# Mutations at the interface between a nanobody and archaeal Alba

The target was the archaeal DNA/RNA-binding protein Alba.

Target sequence: MSAQPSSIYIGKKPLLNYVLAAMINFNSGVDTVILKARGNMIGKAVDVARMVIERMLNTVKIEDIKIDSEFIEQEGGGKRRVSTIEITLKHELA

Starting nanobody, numbered sequentially along the chain: QVQLVESGGGLVQAGGSLRLSCAASGSGFSDKFMGWYRQAPGKQRELVAVIFRDGVPEYADSVEGRSTISSDNAKNTVYLQLSSLKPEDTAVYYCNAVVTFRGGPRFVYFYWGQGTQVTVSS

A model of the two together, with the target as the first chain:
Amino acid sequence: MSAQPSSIYIGKKPLLNYVLAAMINFNSGVDTVILKARGNMIGKAVDVARMVIERMLNTVKIEDIKIDSEFIEQEGGGKRRVSTIEITLKHELA
Amino acid sequence: QVQLVESGGGLVQAGGSLRLSCAASGSGFSDKFMGWYRQAPGKQRELVAVIFRDGVPEYADSVEGRSTISSDNAKNTVYLQLSSLKPEDTAVYYCNAVVTFRGGPRFVYFYWGQGTQVTVSS
Repeated sequence: MSAQPSSIYIGKKPLLNYVLAAMINFNSGVDTVILKARGNMIGKAVDVARMVIERMLNTVKIEDIKIDSEFIEQEGGGKRRVSTIEITLKHELA
Repeated sequence: QVQLVESGGGLVQAGGSLRLSCAASGSGFSDKFMGWYRQAPGKQRELVAVIFRDGVPEYADSVEGRSTISSDNAKNTVYLQLSSLKPEDTAVYYCNAVVTFRGGPRFVYFYWGQGTQVTVSS
């Protein structure tokens, strides 16, 4: 594995912004982009992955999906478990 | 190469409507989507609306419910109907196309039009 993958953290910006960020990374020569999200942004990460594959470049495949959890500190003290996802997109052209 | 030509801008009173057009020309390309961005004086260029090749649109929150994007794939043309216009919609509106080329590299390419001025008077 010689190429270093790029990570995109899914947040509150419009969905198309993340789709275009993935495309820009692929244009730069990166073969692998990892979409990272947690909590209520997980569904949006899935939407970004599907839009990249279905509407932008159908030579992109989902290589791996990692589902996990982490603890985050809440305001006022204490911890809350939040689900996480990492969706690995691979550009399989050439 | 792809060329994008916008038309339909102009001066309109608040509450009025305008229809913007963008025609794409070139050879050997396949659009992934076409759409519209706008830039008001002193502000960053922002997304307004896009339409994918299969006709599915996406809108920015700022214009949802007040705009309709549509396409005529036979003419490689997209339209943006703006209604209930506010002075805050005053901007240069830019057509954008994201395309691939047959036989070219695995990249997508971004093209922009020259822009068309929309001015909404109060």

All structures and outcomes described here were predicted by computation, and none was measured in an experiment.

## CDR2 and CDR3 against the target's helices

Round 1 combined V56Y in CDR2 with V108I in CDR3. Binder V56 had rested against target R55, while V108 had touched target M23 and L57 and formed a backbone hydrogen bond to N27. With both mutations in place, predicted binding was stronger than for the starting design, and this variant became the parent.

Y56 reached target M51 as well as R55, probably because its ring spanned more of the helix surface. I108 kept the M23 contact and the hydrogen bond but no longer touched L57, and binder R106 gained a hydrogen bond to the backbone of target F26. This round alone could not divide the credit between the mutations.

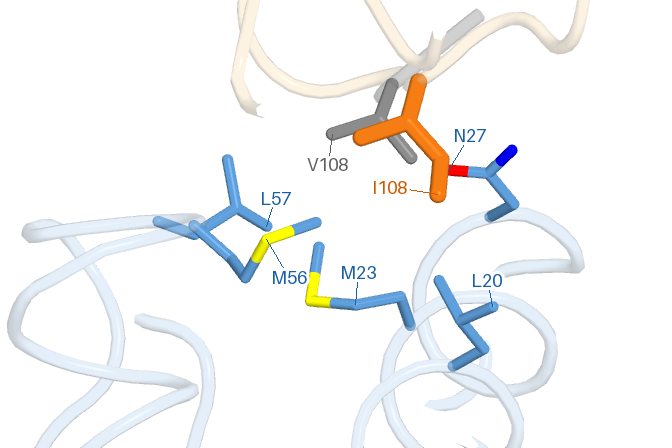
V108I near target M23, N27 and L57, with the old side chain in gray, the new one in orange and target residues in blue. Here and below, any dashes link polar atoms that lie close in one sampled model; some don't hold up in repeat predictions, and the text doesn't count them.

Round 2 made Y56V, replacing the ring that lay against target M51 and R55. The modelled binder held the target less firmly, and the parent was kept. Valine reached only R55. Since I108 was still present, this comparison showed that the tyrosine contributed in its own right, likely by covering M51.

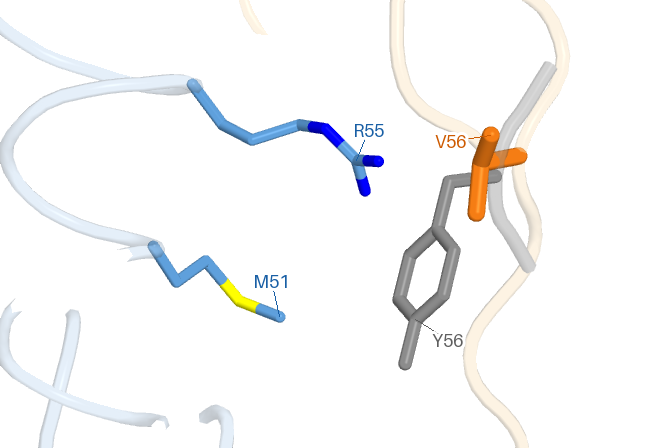
Y56V beside target M51 and R55.

Round 3 paired F52V with I108V. Binder F52 had contacted target M51, R55 and M56, and I108 had met target M23 and N27. Once both were made, the binder was expected to grip far more loosely than the parent. No reliable placement on the target emerged. The starting design had bound in the model with V108, making the loss of the F52 ring the likelier cause.

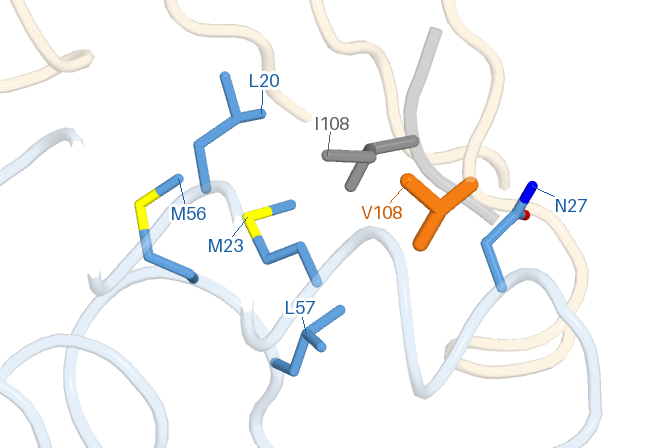
I108V near target M23, N27 and L57.

## CDR1 and neighbouring loop positions

Round 4 introduced V98T in CDR3, where the valine had only grazed target M56. With this mutation in place, computed binding was weaker than for the parent. Threonine made the same marginal contact, while binder R106 lost its hydrogen bond to target H91. A hydroxyl may have been poorly suited to these nonpolar surroundings, though the direct contacts did not explain the decline.

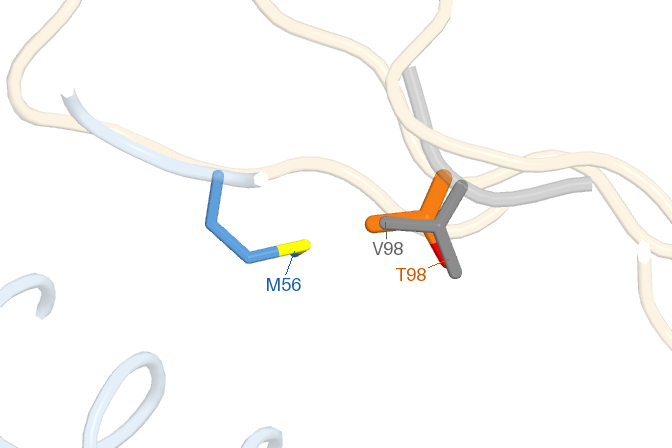
V98T beside target M56.

Round 5 made K32M in CDR1, where the lysine had lain against target M56. The binder was predicted to hold the target far less firmly, and the complex could not be modelled with confidence. Methionine preserves a long, flexible side chain but lacks the charged amine, which suggested that K32 supplied a polar interaction as well as packing.

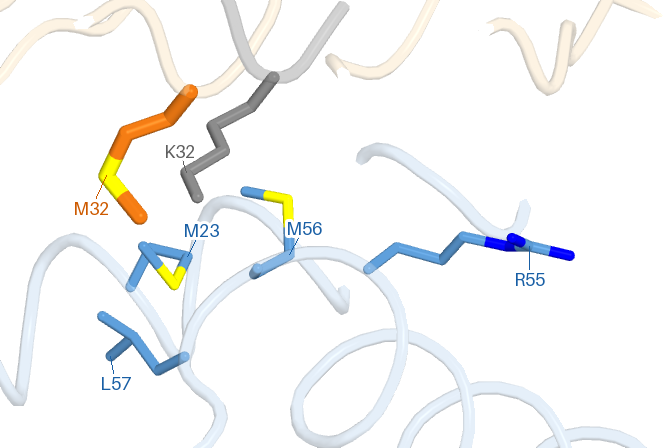
K32M near target R55, M56 and L57.

Round 6 combined Y56Q and F107L. Binder Y56 had covered target M51 and R55, and F107 had touched target N27. With the pair introduced, the expected grip was looser than the parent's.

Q56 retained only R55, whereas L107 still met N27. Binder R106 also lost its hydrogen bonds to target H91 and the F26 backbone, along with its salt bridge to target D31. Uncovering M51 was a plausible cause, but the two mutations could not be separated here.

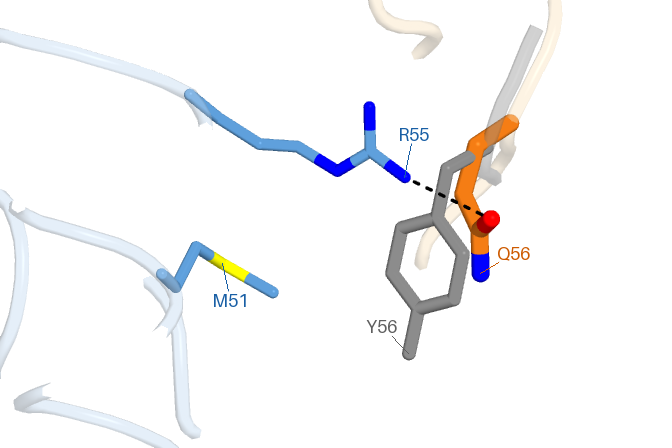
Y56Q beside target M51 and R55.

Round 7 changed the same positions with Y56V and F107Y, again starting from contacts with target M51 and R55 for Y56, and N27 for F107. Predicted binding was weaker than for the parent. V56 lost M51, and Y107 remained against N27. Y56V alone had already been unfavorable, so the added hydroxyl at 107 failed to rescue it, and its own effect stayed unknown.

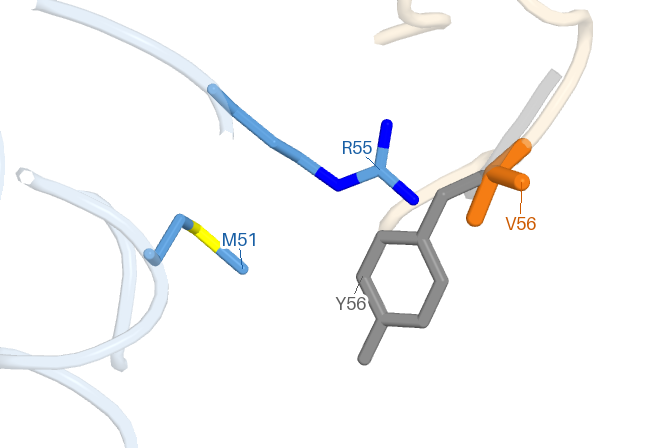
Y56V with target M51 and R55.

Round 8 made F33Y in CDR1, where the phenylalanine had sat against target L16, L20 and M56. The modelled binder held the target about as firmly as the parent, which was retained. Y33 preserved these contacts, although binder R106 lost its links to target D31 and H91. The shared aromatic ring probably did the work on this hydrophobic patch, with no evident benefit from the hydroxyl.

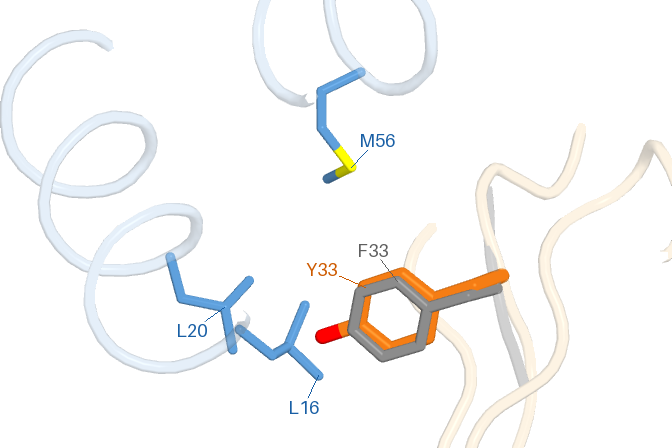
F33Y among target L16, L20 and M56.

## CDR2 around target R55

Round 9 tested F52V alone, replacing the ring that touched target M51, R55 and M56. Once it was made, the binder was expected to grip far more loosely than the parent. No dependable bound structure was obtained, so this mutation was sufficient to account for the result of round 3. Valine was probably too short to fill the space against the methionines and the aliphatic stem of R55.

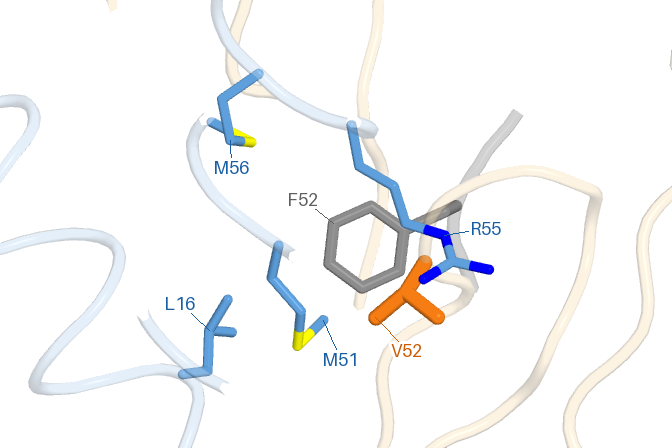
F52V laid onto the parent's pose, near target M51, R55 and M56.

Round 10 tested Y56Q alone, at the position covering target M51 and R55. With glutamine in place, computed binding was weaker than for the parent. Q56 lost M51 and only brushed R55, and binder R106 lost its hydrogen bonds to target F26 and H91. Like valine, glutamine apparently could not replace the broad, flat surface of tyrosine.

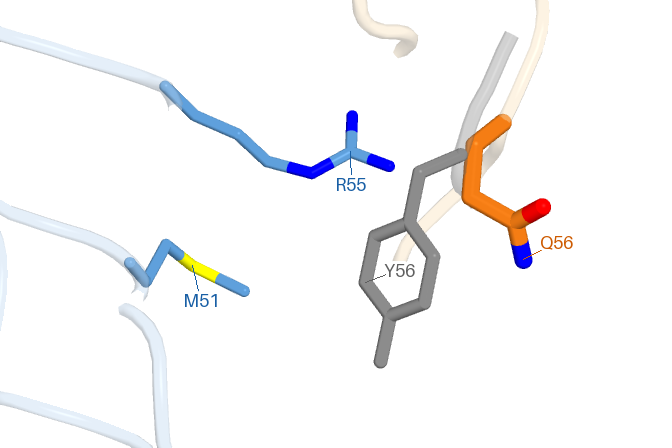
Y56Q near target M51 and R55.

Round 11 combined D54Y with I108M. Binder D54 had formed a salt bridge with target R55, and I108 had contacted target M23 while its backbone bonded to N27. The binder was predicted to hold the target far less firmly, and its position on the target became uncertain. Removal of the salt bridge was a likely cause, although the more flexible methionine at 108 could also have contributed.

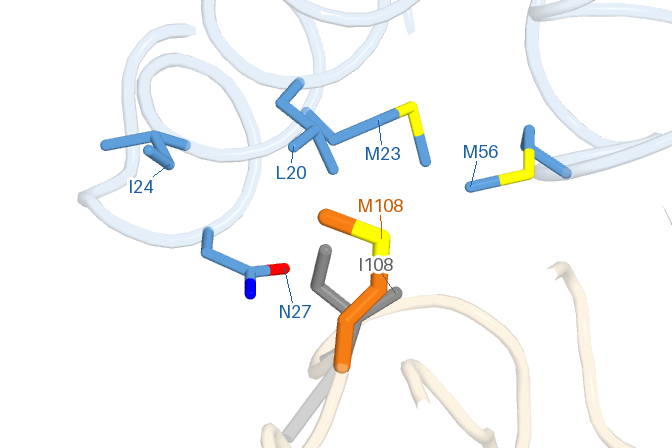
I108M near target M23, I24 and N27.

Round 12 made Y56R, again replacing the ring against target M51 and R55. With this change, the expected grip was far looser than the parent's, and no trustworthy complex was produced. Besides removing the ring, arginine would have placed a positive charge next to target R55. That repulsion may explain why it fared worse than neutral valine or glutamine.

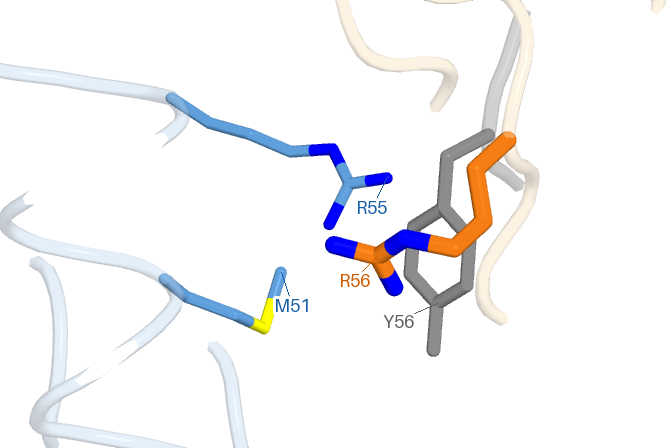
Y56R laid onto the parent's pose, beside target M51 and R55.

## CDR3 and the flanks of CDR2

Round 13 introduced R106Y in CDR3. The arginine had formed a salt bridge with target D31 and a hydrogen bond to the F26 backbone, and had both touched and hydrogen-bonded to target H91. With tyrosine in place, predicted binding was stronger, and the variant became the parent.

Y106 kept the bond to the F26 backbone and nestled against target F26, L57 and H91. Aromatic packing in this largely nonpolar site seemed to outweigh the lost salt bridge, which had already proved dispensable in round 8.

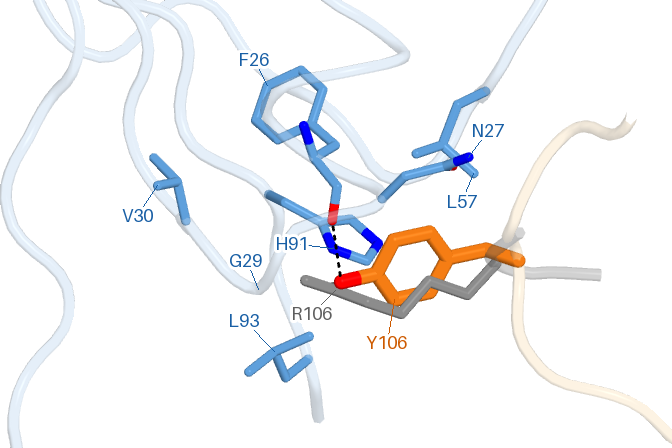
R106Y near target F26, L57 and H91.

Round 14 made D54L, replacing the aspartate that paired with target R55. The binder was predicted to hold the target far less firmly than the parent, and it could not be placed reliably. Leucine is close to aspartate in size but uncharged. Together with round 11, this suggested that the negative charge was important at this position.

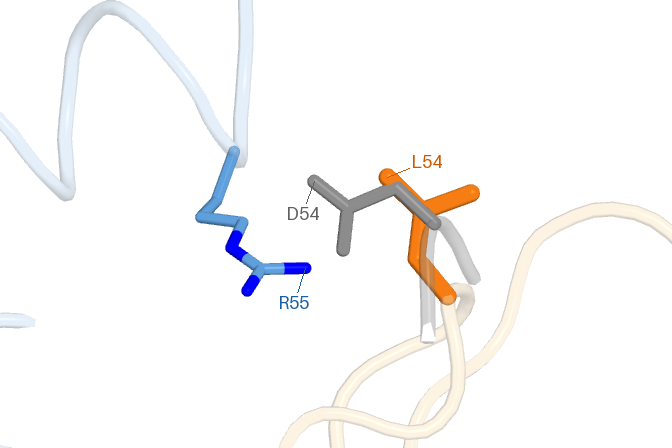
D54L beside target R55.

Round 15 made F110I in CDR3, where the phenylalanine had lain against target L20 and I24. Once it was made, the binder was expected to grip more tightly, and the variant became the parent.

I110 itself made only a glancing contact with I24, but binder V98 now reached target L20, and framework L47 reached target P14. Y106 moved to target N27, giving up F26, including the hydrogen bond, and L57. The smaller side chain may have let the nanobody settle differently against the helix, although these mixed changes did not clearly explain the gain.

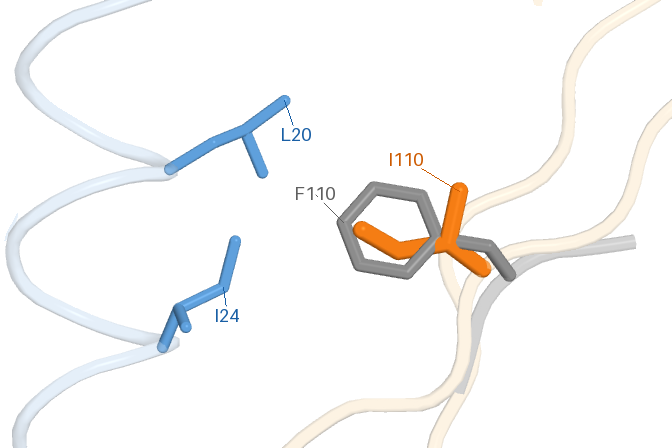
F110I beside target L20 and I24.

Round 16 combined E58M in CDR2 with F101L in CDR3. Binder E58 had touched target M51, whereas F101 had made no consistent contact with the target. With both mutations in place, computed binding was stronger than for the parent, and both were kept.

M58 contacted target L15 as well as M51, and L101 likewise had no lasting target contact. A hydrophobic side chain plausibly suited L15 and M51 better than a carboxylate, but neither mutation was tested alone, and an indirect effect of L101 remained possible.

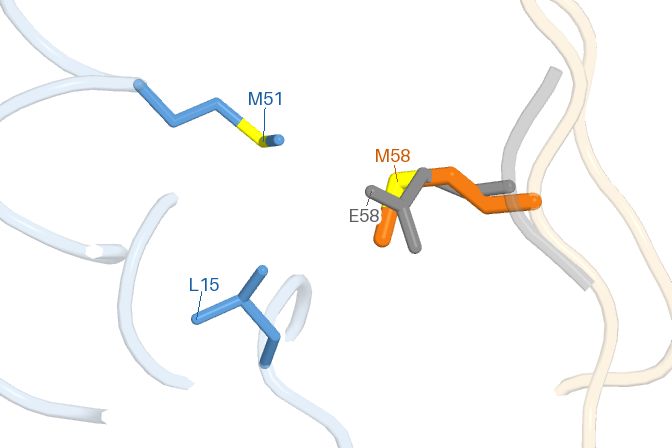
E58M beside target L15 and M51.

## The resulting complex

The round 16 variant was the best overall, carrying V56Y, E58M, F101L, R106Y, V108I and F110I. Its predicted binding was far stronger than that of the starting design, and its interface was modelled with confidence.

Final sequence: QVQLVESGGGLVQAGGSLRLSCAASGSGFSDKFMGWYRQAPGKQRELVAVIFRDGYPMYADSVEGRSTISSDNAKNTVYLQLSSLKPEDTAVYYCNAVVTLRGGPYFIYIYWGQGTQVTVSS

Some contacts had shifted in this model. Binder F52 and Y56 both rested on target R55, while M58 covered M51. Binder F107 now lay against target F26, L57 and H91, and K32 formed a hydrogen bond to the backbone of target M56.

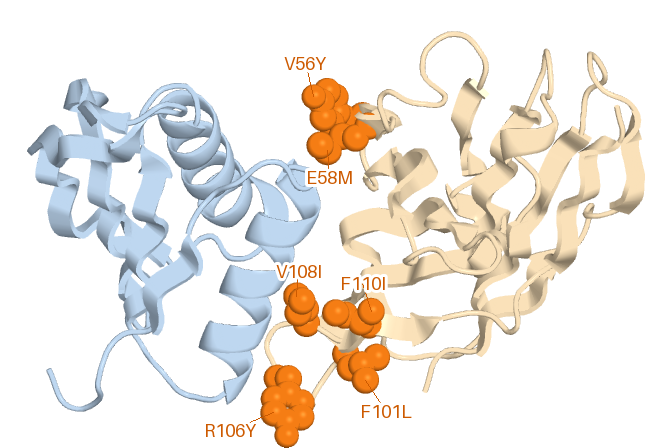
The whole final complex, with the target in pale blue, the binder in pale orange and side chains that differ from the start as orange spheres.

## What the target wants from a binder

Around target M51, R55 and M56, the predictions favored aromatic rings at binder positions 52 and 56, aspartate at 54 to pair with R55, and lysine at 32. The largest predicted losses came from shrinking F52, replacing D54 with leucine, removing the amine of K32 or putting arginine at 56. Valine and glutamine at 56 were also disfavored.

Along target L15, L16, L20 and M23, the models favored nonpolar partners: phenylalanine or tyrosine at binder position 33, the unchanged V50, and valine over threonine at 98. Methionine at 58 and isoleucine at 108 fitted this pattern, though each was supported only as part of a pair. Extra bulk was not always preferred, since isoleucine outperformed phenylalanine at 110.

Near target F26, N27, L57 and H91, the predictions favored tyrosine over arginine at binder position 106, next to F107, with the backbone of residues 107 and 108 hydrogen-bonded to N27.